# Substitutions in a minibinder against a TfoX N-terminal domain-containing protein

The target was a TfoX N-terminal domain-containing protein from Actinomycetes.

Target sequence: MKAHNPHELLARLNEIAAGLPFEVTTRPMMGGFIGYADGKVFVSISSGGLGVKLLPADQERALARPGATRMRHSADQPYSKTYITLSDKDIADDDVLTEWLLLAAKTAPAPKPRKKS

Starting binder: PKFVSFEEFKEILKKAAAENGVDFEKQFGAYAKVVYRHTAEAIGENPGLSDDELGDLIATDLDNKYDMDLDDPSRDVMLDVVKEVRKRIAAQ

The two are predicted to dock like this:
């Protein structure tokens, strides 16, 4: 995988997000971005690429695609348990990227409730 | 404005983990630098948040991006870490 410009990936996400049936918001984090579908985390952007957060069965299906990998946010970190980095070809394909964003958003986790203050 | 060193931060994190009954190596060991960098980032970007709000924000971010699966005691660790770090910075 080659290094990416996170701002270019953000621009690509926002381009596709305009047609999605949920609100996409993002926050900068650690030189990249974390993205939310209606307030629920579903994507991560770093120099390593654009990763979609998926359930285990969907992860296996995504990994079967050429050039897809488990996301590593930096070289000194463990691989993500849930984020799969899409290939550059898949990111460039409107229909493919839309399908993965829809799937990630559909299974995005609800925020965990906090019982202590 | 001088932030604490990584080694000082790591000792703060280890102590807070122990005080909350959290196994530091299991929960934080591989992520200690990520926790350090994001804590520094979040403190700098959110000077108006309380220690509790800031610790909760950091813990939520770590869960969301790094899959740390922080339980309630581990989230309390982050609250204690923020409190101690900001206390030390203020004392400089």

All structures and binding effects described here were computed, not measured.

## P1M+A30S+Y66G

When P1M+A30S+Y66G was assessed, the mutant was predicted to underperform the starting design, which remained the incumbent. Binder Tyr66 had rested against target Met29 and His73, and glycine kept neither contact. Binder Ser30 only grazed target Pro78, where alanine had packed, and position 1 made no lasting contact. Losing the aromatic ring was a likely cause, although it was not isolated.

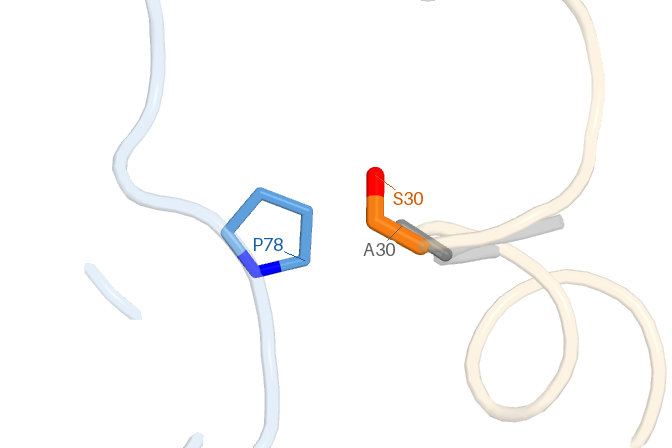
A30S beside target Pro78, with the old side chain gray, the new one orange and the target residue blue. Each close-up shows one of several predicted models, with close polar atoms joined by dashes; the description keeps to bonds found in a majority of the models.

## D67E+D76Q+L79V

For D67E+D76Q+L79V, predicted binding was essentially unchanged, and the incumbent stayed. In the binder loop, Glu67 preserved aspartate's salt bridge to target Lys53 and hydrogen bonds to target Ser80 and Thr82, consistent with keeping a carboxylate. Binder positions 76 and 79 had little or no target contact to lose.

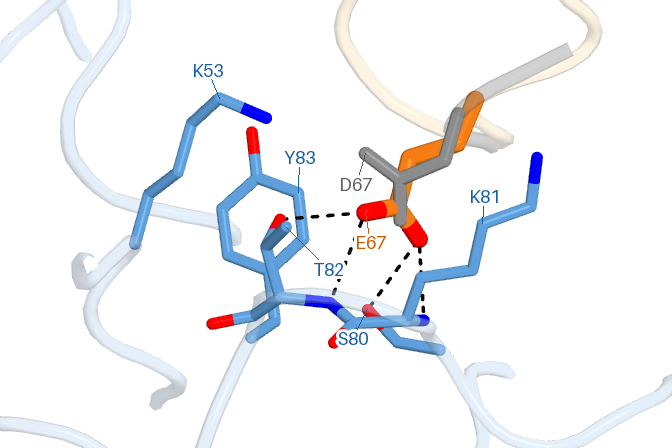
D67E with target Lys53, Ser80, Lys81, Thr82 and Tyr83.

## Y66W+R75L+L79W

With Y66W+R75L+L79W included, the binder was expected to track the incumbent closely, and the substitutions were not kept. Binder Trp66 retained target His73 but traded Met29 for Gln77 and Pro78, suggesting that another aromatic ring could serve here. Binder Trp79 reached target Lys115 and Lys116, while position 75 remained unengaged. Lost hydrogen bonds from binder Lys65 and Asp67 may have offset the gains.

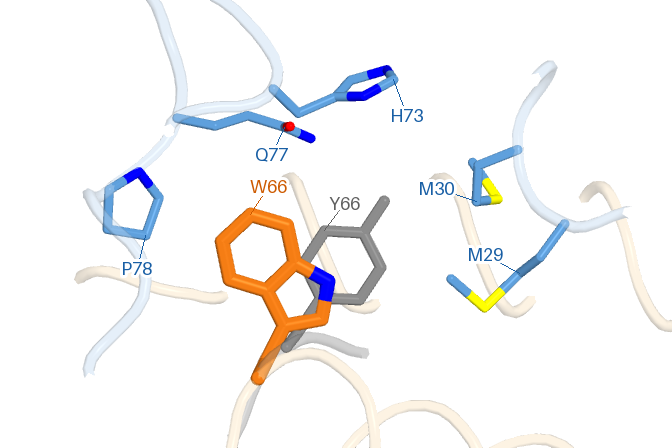
Y66W with target Met29, Met30, His73, Gln77 and Pro78.

## H38Y

Assessed alone, H38Y was predicted to outperform the incumbent and was carried forward. In binder helix 2, tyrosine lay against target Met29 and Met30, as histidine had. Its larger ring may fit these flexible, nonpolar side chains better. Binder Tyr66 also gained contact with target Met30 as binder Arg37 lost it, and binder Asp69 formed a salt bridge with target Lys81.

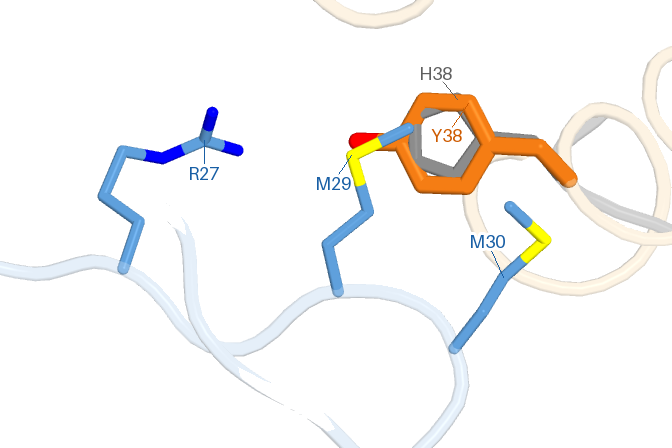
H38Y with target Arg27, Met29 and Met30.

## Y66T+L70D+D72Q

For Y66T+L70D+D72Q, modelled binding weakened, and the incumbent stood. Binder Thr66 touched target Met29 but lost Met30 and His73, again suggesting a need for a large ring. Binder Asp70 paired with target Lys53, and position 72 stayed out of contact. The pose shifted, separating binder Ala30 and Tyr31 from target Pro78.

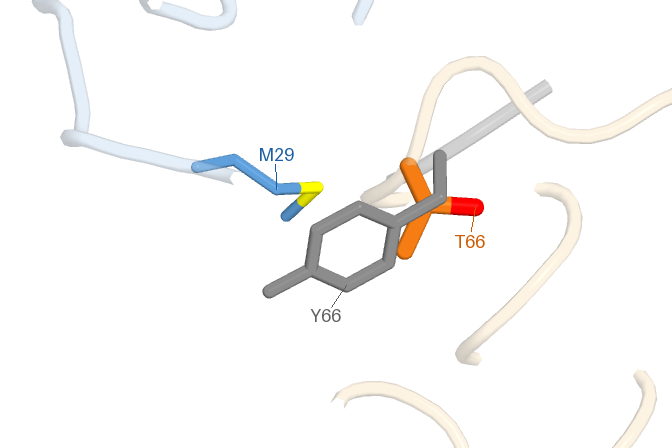
Y66T near target Met29, with the old binder superimposed on the new pose.

## G29A+T60Q+L70M

With G29A+T60Q+L70M included, the mutant was predicted to outbind the incumbent and replaced it. The contacts offered little explanation: binder positions 29 and 60 had no stable target partner, and Met70, like leucine, only brushed target Lys112. Binder Arg37 did regain target Met30. Replacing glycine with alanine may have steadied helix 2, but this was not tested separately.

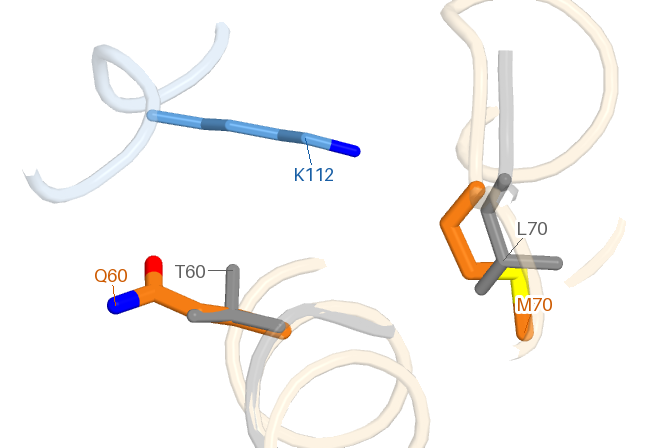
L70M and T60Q near target Lys112.

## L57Y+N64D+K65F

On assessment, L57Y+N64D+K65F was predicted to outperform the incumbent, and these helix 3 substitutions were adopted. Binder Phe65 gave up lysine's side-chain hydrogen bonds but added target Gly32 and Phe33 to its contacts with Met29, Ile34 and His73. This largely nonpolar surface plausibly suited a phenyl ring. Binder Tyr57 lay against and hydrogen-bonded to target Arg27, which leucine had hardly reached, and binder Asp64 added contact with target Ile34. Binder Gln60 now engaged target Pro111 and the Lys112 backbone. No single substitution could be credited.

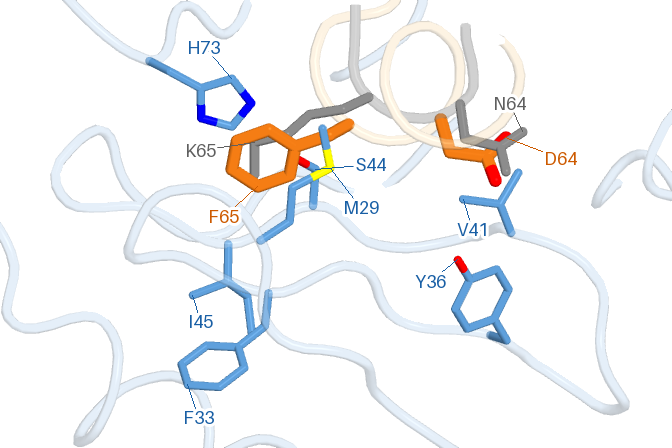
K65F and N64D with target Met29, Phe33, Tyr36, Val41, Ser44, Ile45 and His73.

## R37Q+D56P+F65W

For R37Q+D56P+F65W, predicted binding fell far below that of the incumbent, which was retained. Binder Trp65 covered the same target residues as phenylalanine but lost its backbone hydrogen bonds, while binder Gln37 still met target Met30. Binder Pro56 lost aspartate's contact with target Arg114. Proline may have distorted helix 3, or the bulkier indole may have fitted poorly.

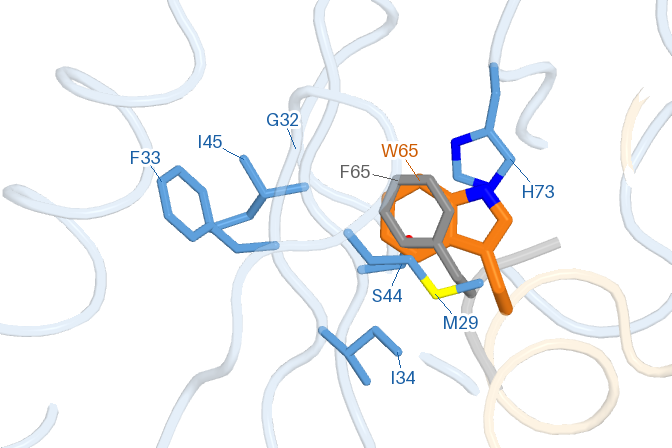
F65W with target Met29, Gly32, Phe33, Ile34, Ser44, Ile45 and His73.

## Y31G+D52E+D64N

Carrying Y31G+D52E+D64N, the mutant was expected to underperform the incumbent severely and was discarded. Binder Gly31 lost tyrosine's packing against target Gln77 and Pro78 and may also have loosened helix 2. Binder Asn64 kept target Val41 but lost Ile34 and the backbone hydrogen bond to Tyr83. Binder Glu52 left target Lys116 and only skimmed Ser117.

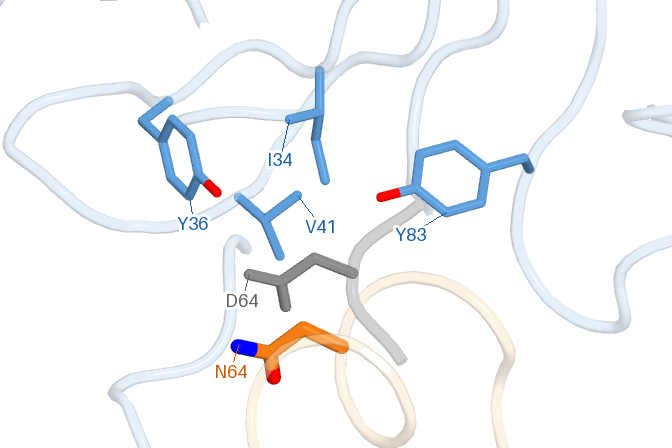
D64N with target Ile34, Tyr36, Val41 and Tyr83.

## D72W

Assessed alone, D72W was predicted to fall far short of the incumbent and was not kept. Asp72, in binder helix 4, had touched target Lys115, whereas tryptophan found no stable partner. Binder Ala30, Val34 and Gln60 also lost their respective contacts with target Pro78, Met30 and Pro111. A small acidic residue may suit this lysine-rich target segment, although the local change hardly explained so large an effect.

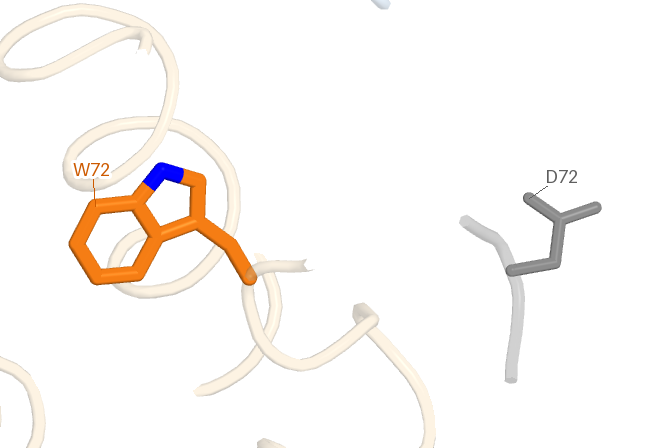
D72W, with the old binder superimposed on the new pose and no target residue near enough to draw.

## E41R+Y57F+D64R

For E41R+Y57F+D64R, computed binding weakened sharply, leaving the incumbent in place. The mutant could not be placed reliably on the target, so its contacts were unknown. Binder Phe57 lacked the hydroxyl with which to hydrogen-bond to target Arg27. Binder positions 41 and 64, previously near target Met30 and Val41 respectively, both reversed charge, which may have been unfavorable at a site rich in basic residues.

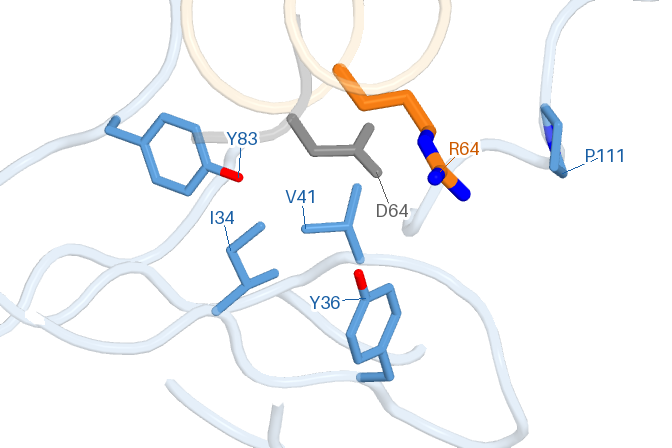
D64R with target Ile34, Tyr36, Val41, Tyr83 and Pro111.

## R37L+F65L+D72G

With R37L+F65L+D72G included, the mutant was predicted to trail the incumbent by a wide margin and was dropped. Binder Leu65 reached only target Met29 and Ile34, suggesting that hydrophobicity alone could not replace the ring. Binder Leu37 scarcely met target Met30, and binder Gly72 lost target Lys115. The pose shifted, and the hydrogen bond from binder Tyr57 to target Arg27 disappeared.

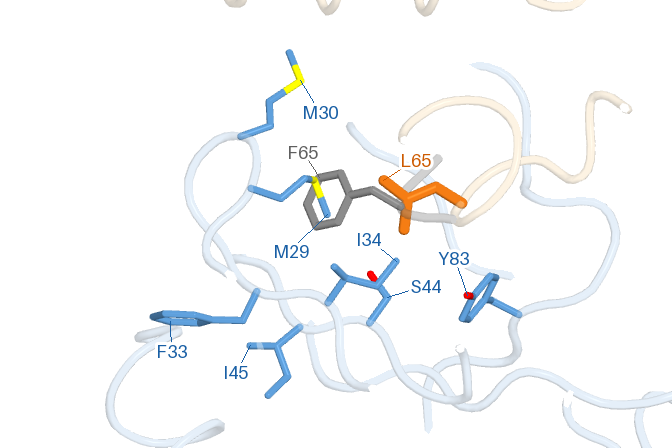
F65L with target Met29, Met30, Phe33, Ile34, Ser44, Ile45 and Tyr83.

## A30S+Y31D+V34N

When assessed, A30S+Y31D+V34N was predicted to bind far more weakly than the incumbent, which stayed. Binder Ser30 and Asp31 made only glancing contact with the target's Gln77–Pro78 loop, and binder position 34 moved from target Met30 to Gln77 as the pose changed. Making this face of helix 2 polar probably removed useful hydrophobic packing.

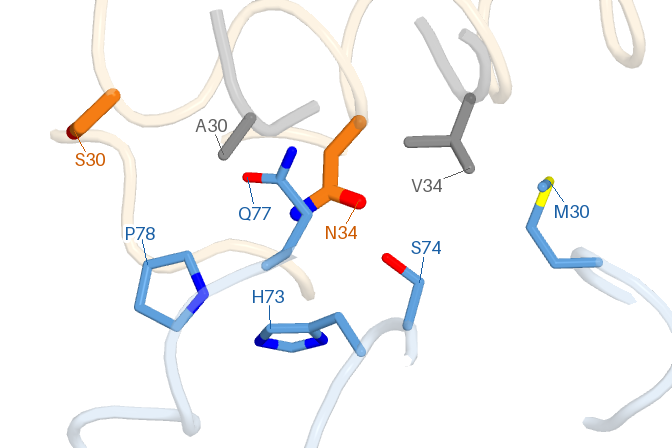
V34N and A30S with target Met30, His73, Ser74, Gln77 and Pro78.

## D67E

For D67E alone, predicted binding was greatly weakened, and the incumbent kept aspartate. Binder Glu67 preserved the polar links to target Lys53, Ser80 and Thr82, but binder Asp64 lost target Ile34, and binder Phe65 lost target Gly32 and Phe33. The extra methylene may have displaced the adjoining helix. D67E had appeared neutral alongside D76Q+L79V, before binder Asp64 and Phe65 were present, so its cost seemed to depend on the surrounding sequence.

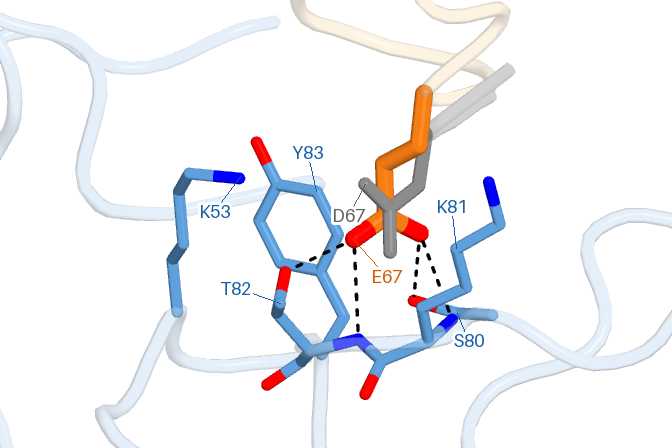
D67E with target Lys53, Ser80, Lys81, Thr82 and Tyr83.

## D56E+D67T+D80Q

With D56E+D67T+D80Q present, the mutant was expected to underperform the incumbent and was set aside. Uncharged binder Thr67 lost the salt bridge to target Lys53 and the hydrogen bonds to target Thr82. A new salt bridge between binder Glu56 and target Arg114 apparently did not compensate. Binder position 80 remained outside the interface.

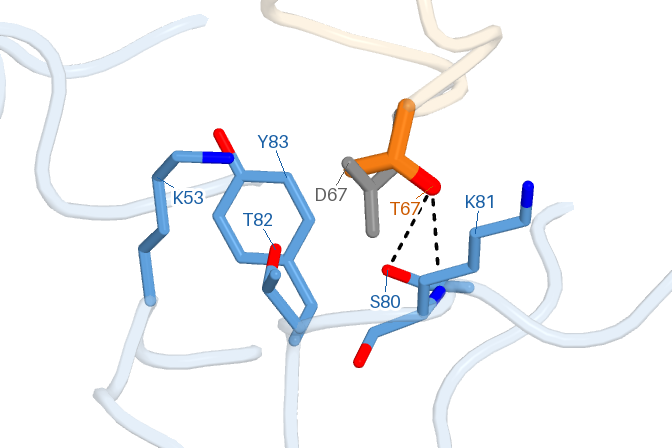
D67T with target Lys53, Ser80, Lys81, Thr82 and Tyr83.

## Q60T+D64N+F65M

On assessment, Q60T+D64N+F65M was predicted to underperform the incumbent and was not adopted. Binder Thr60 lost glutamine's contacts with target Pro111 and Lys112, and binder Met65 kept most of phenylalanine's partners but not target Phe33. Binder Asn64 matched aspartate's contacts, making the other two substitutions the likelier causes.

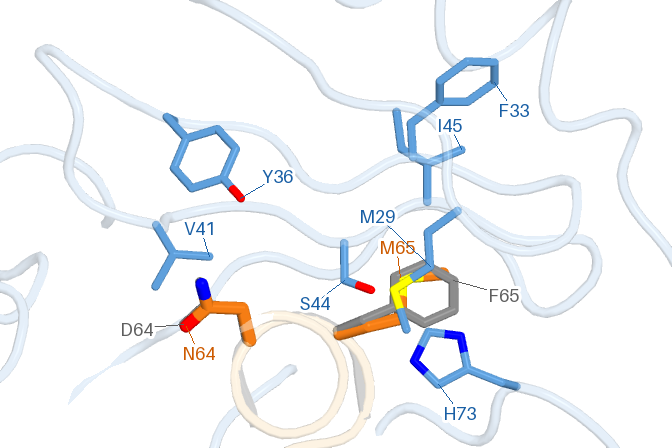
F65M and D64N with target Met29, Phe33, Tyr36, Val41, Ser44, Ile45 and His73.

## The final design and the target's preferences

The best design carried G29A+H38Y+L57Y+T60Q+N64D+K65F+L70M. It was predicted to bind far better than the starting binder, with a confidently modelled interface.

Final binder: PKFVSFEEFKEILKKAAAENGVDFEKQFAAYAKVVYRYTAEAIGENPGLSDDELGDYIAQDLDDFYDMDMDDPSRDVMLDVVKEVRKRIAAQ

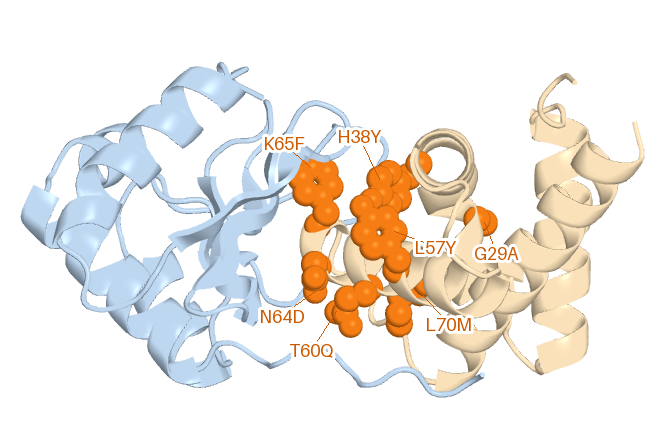
The final complex, with the target pale blue, the binder pale orange and side chains that differ from the start as orange spheres.

The predictions favored aromatic side chains at binder positions 38, 65 and 66, together covering target Met29, Met30, Gly32–Ile34 and His73. Of these, only Tyr38 was introduced alone. They also favored a short carboxylate at binder position 67, facing target Lys53 and Ser80–Thr82, and hydrophobic packing from binder Ala30, Tyr31 and Val34 against target Pro78 and Met30. Around this core, binder Tyr57 and Asp61 held target Arg27, while binder Gln60 and Asp72 met the target's basic C-terminal segment.

The predictions disfavored lengthening binder Asp67 in the final sequence or replacing Asp72 with tryptophan. Combined mutants further argued against small residues at binder positions 31 and 66, a polar helix 2 face, replacing Phe65, neutralizing Asp67, proline in helix 3, and turning acidic interface residues into arginine.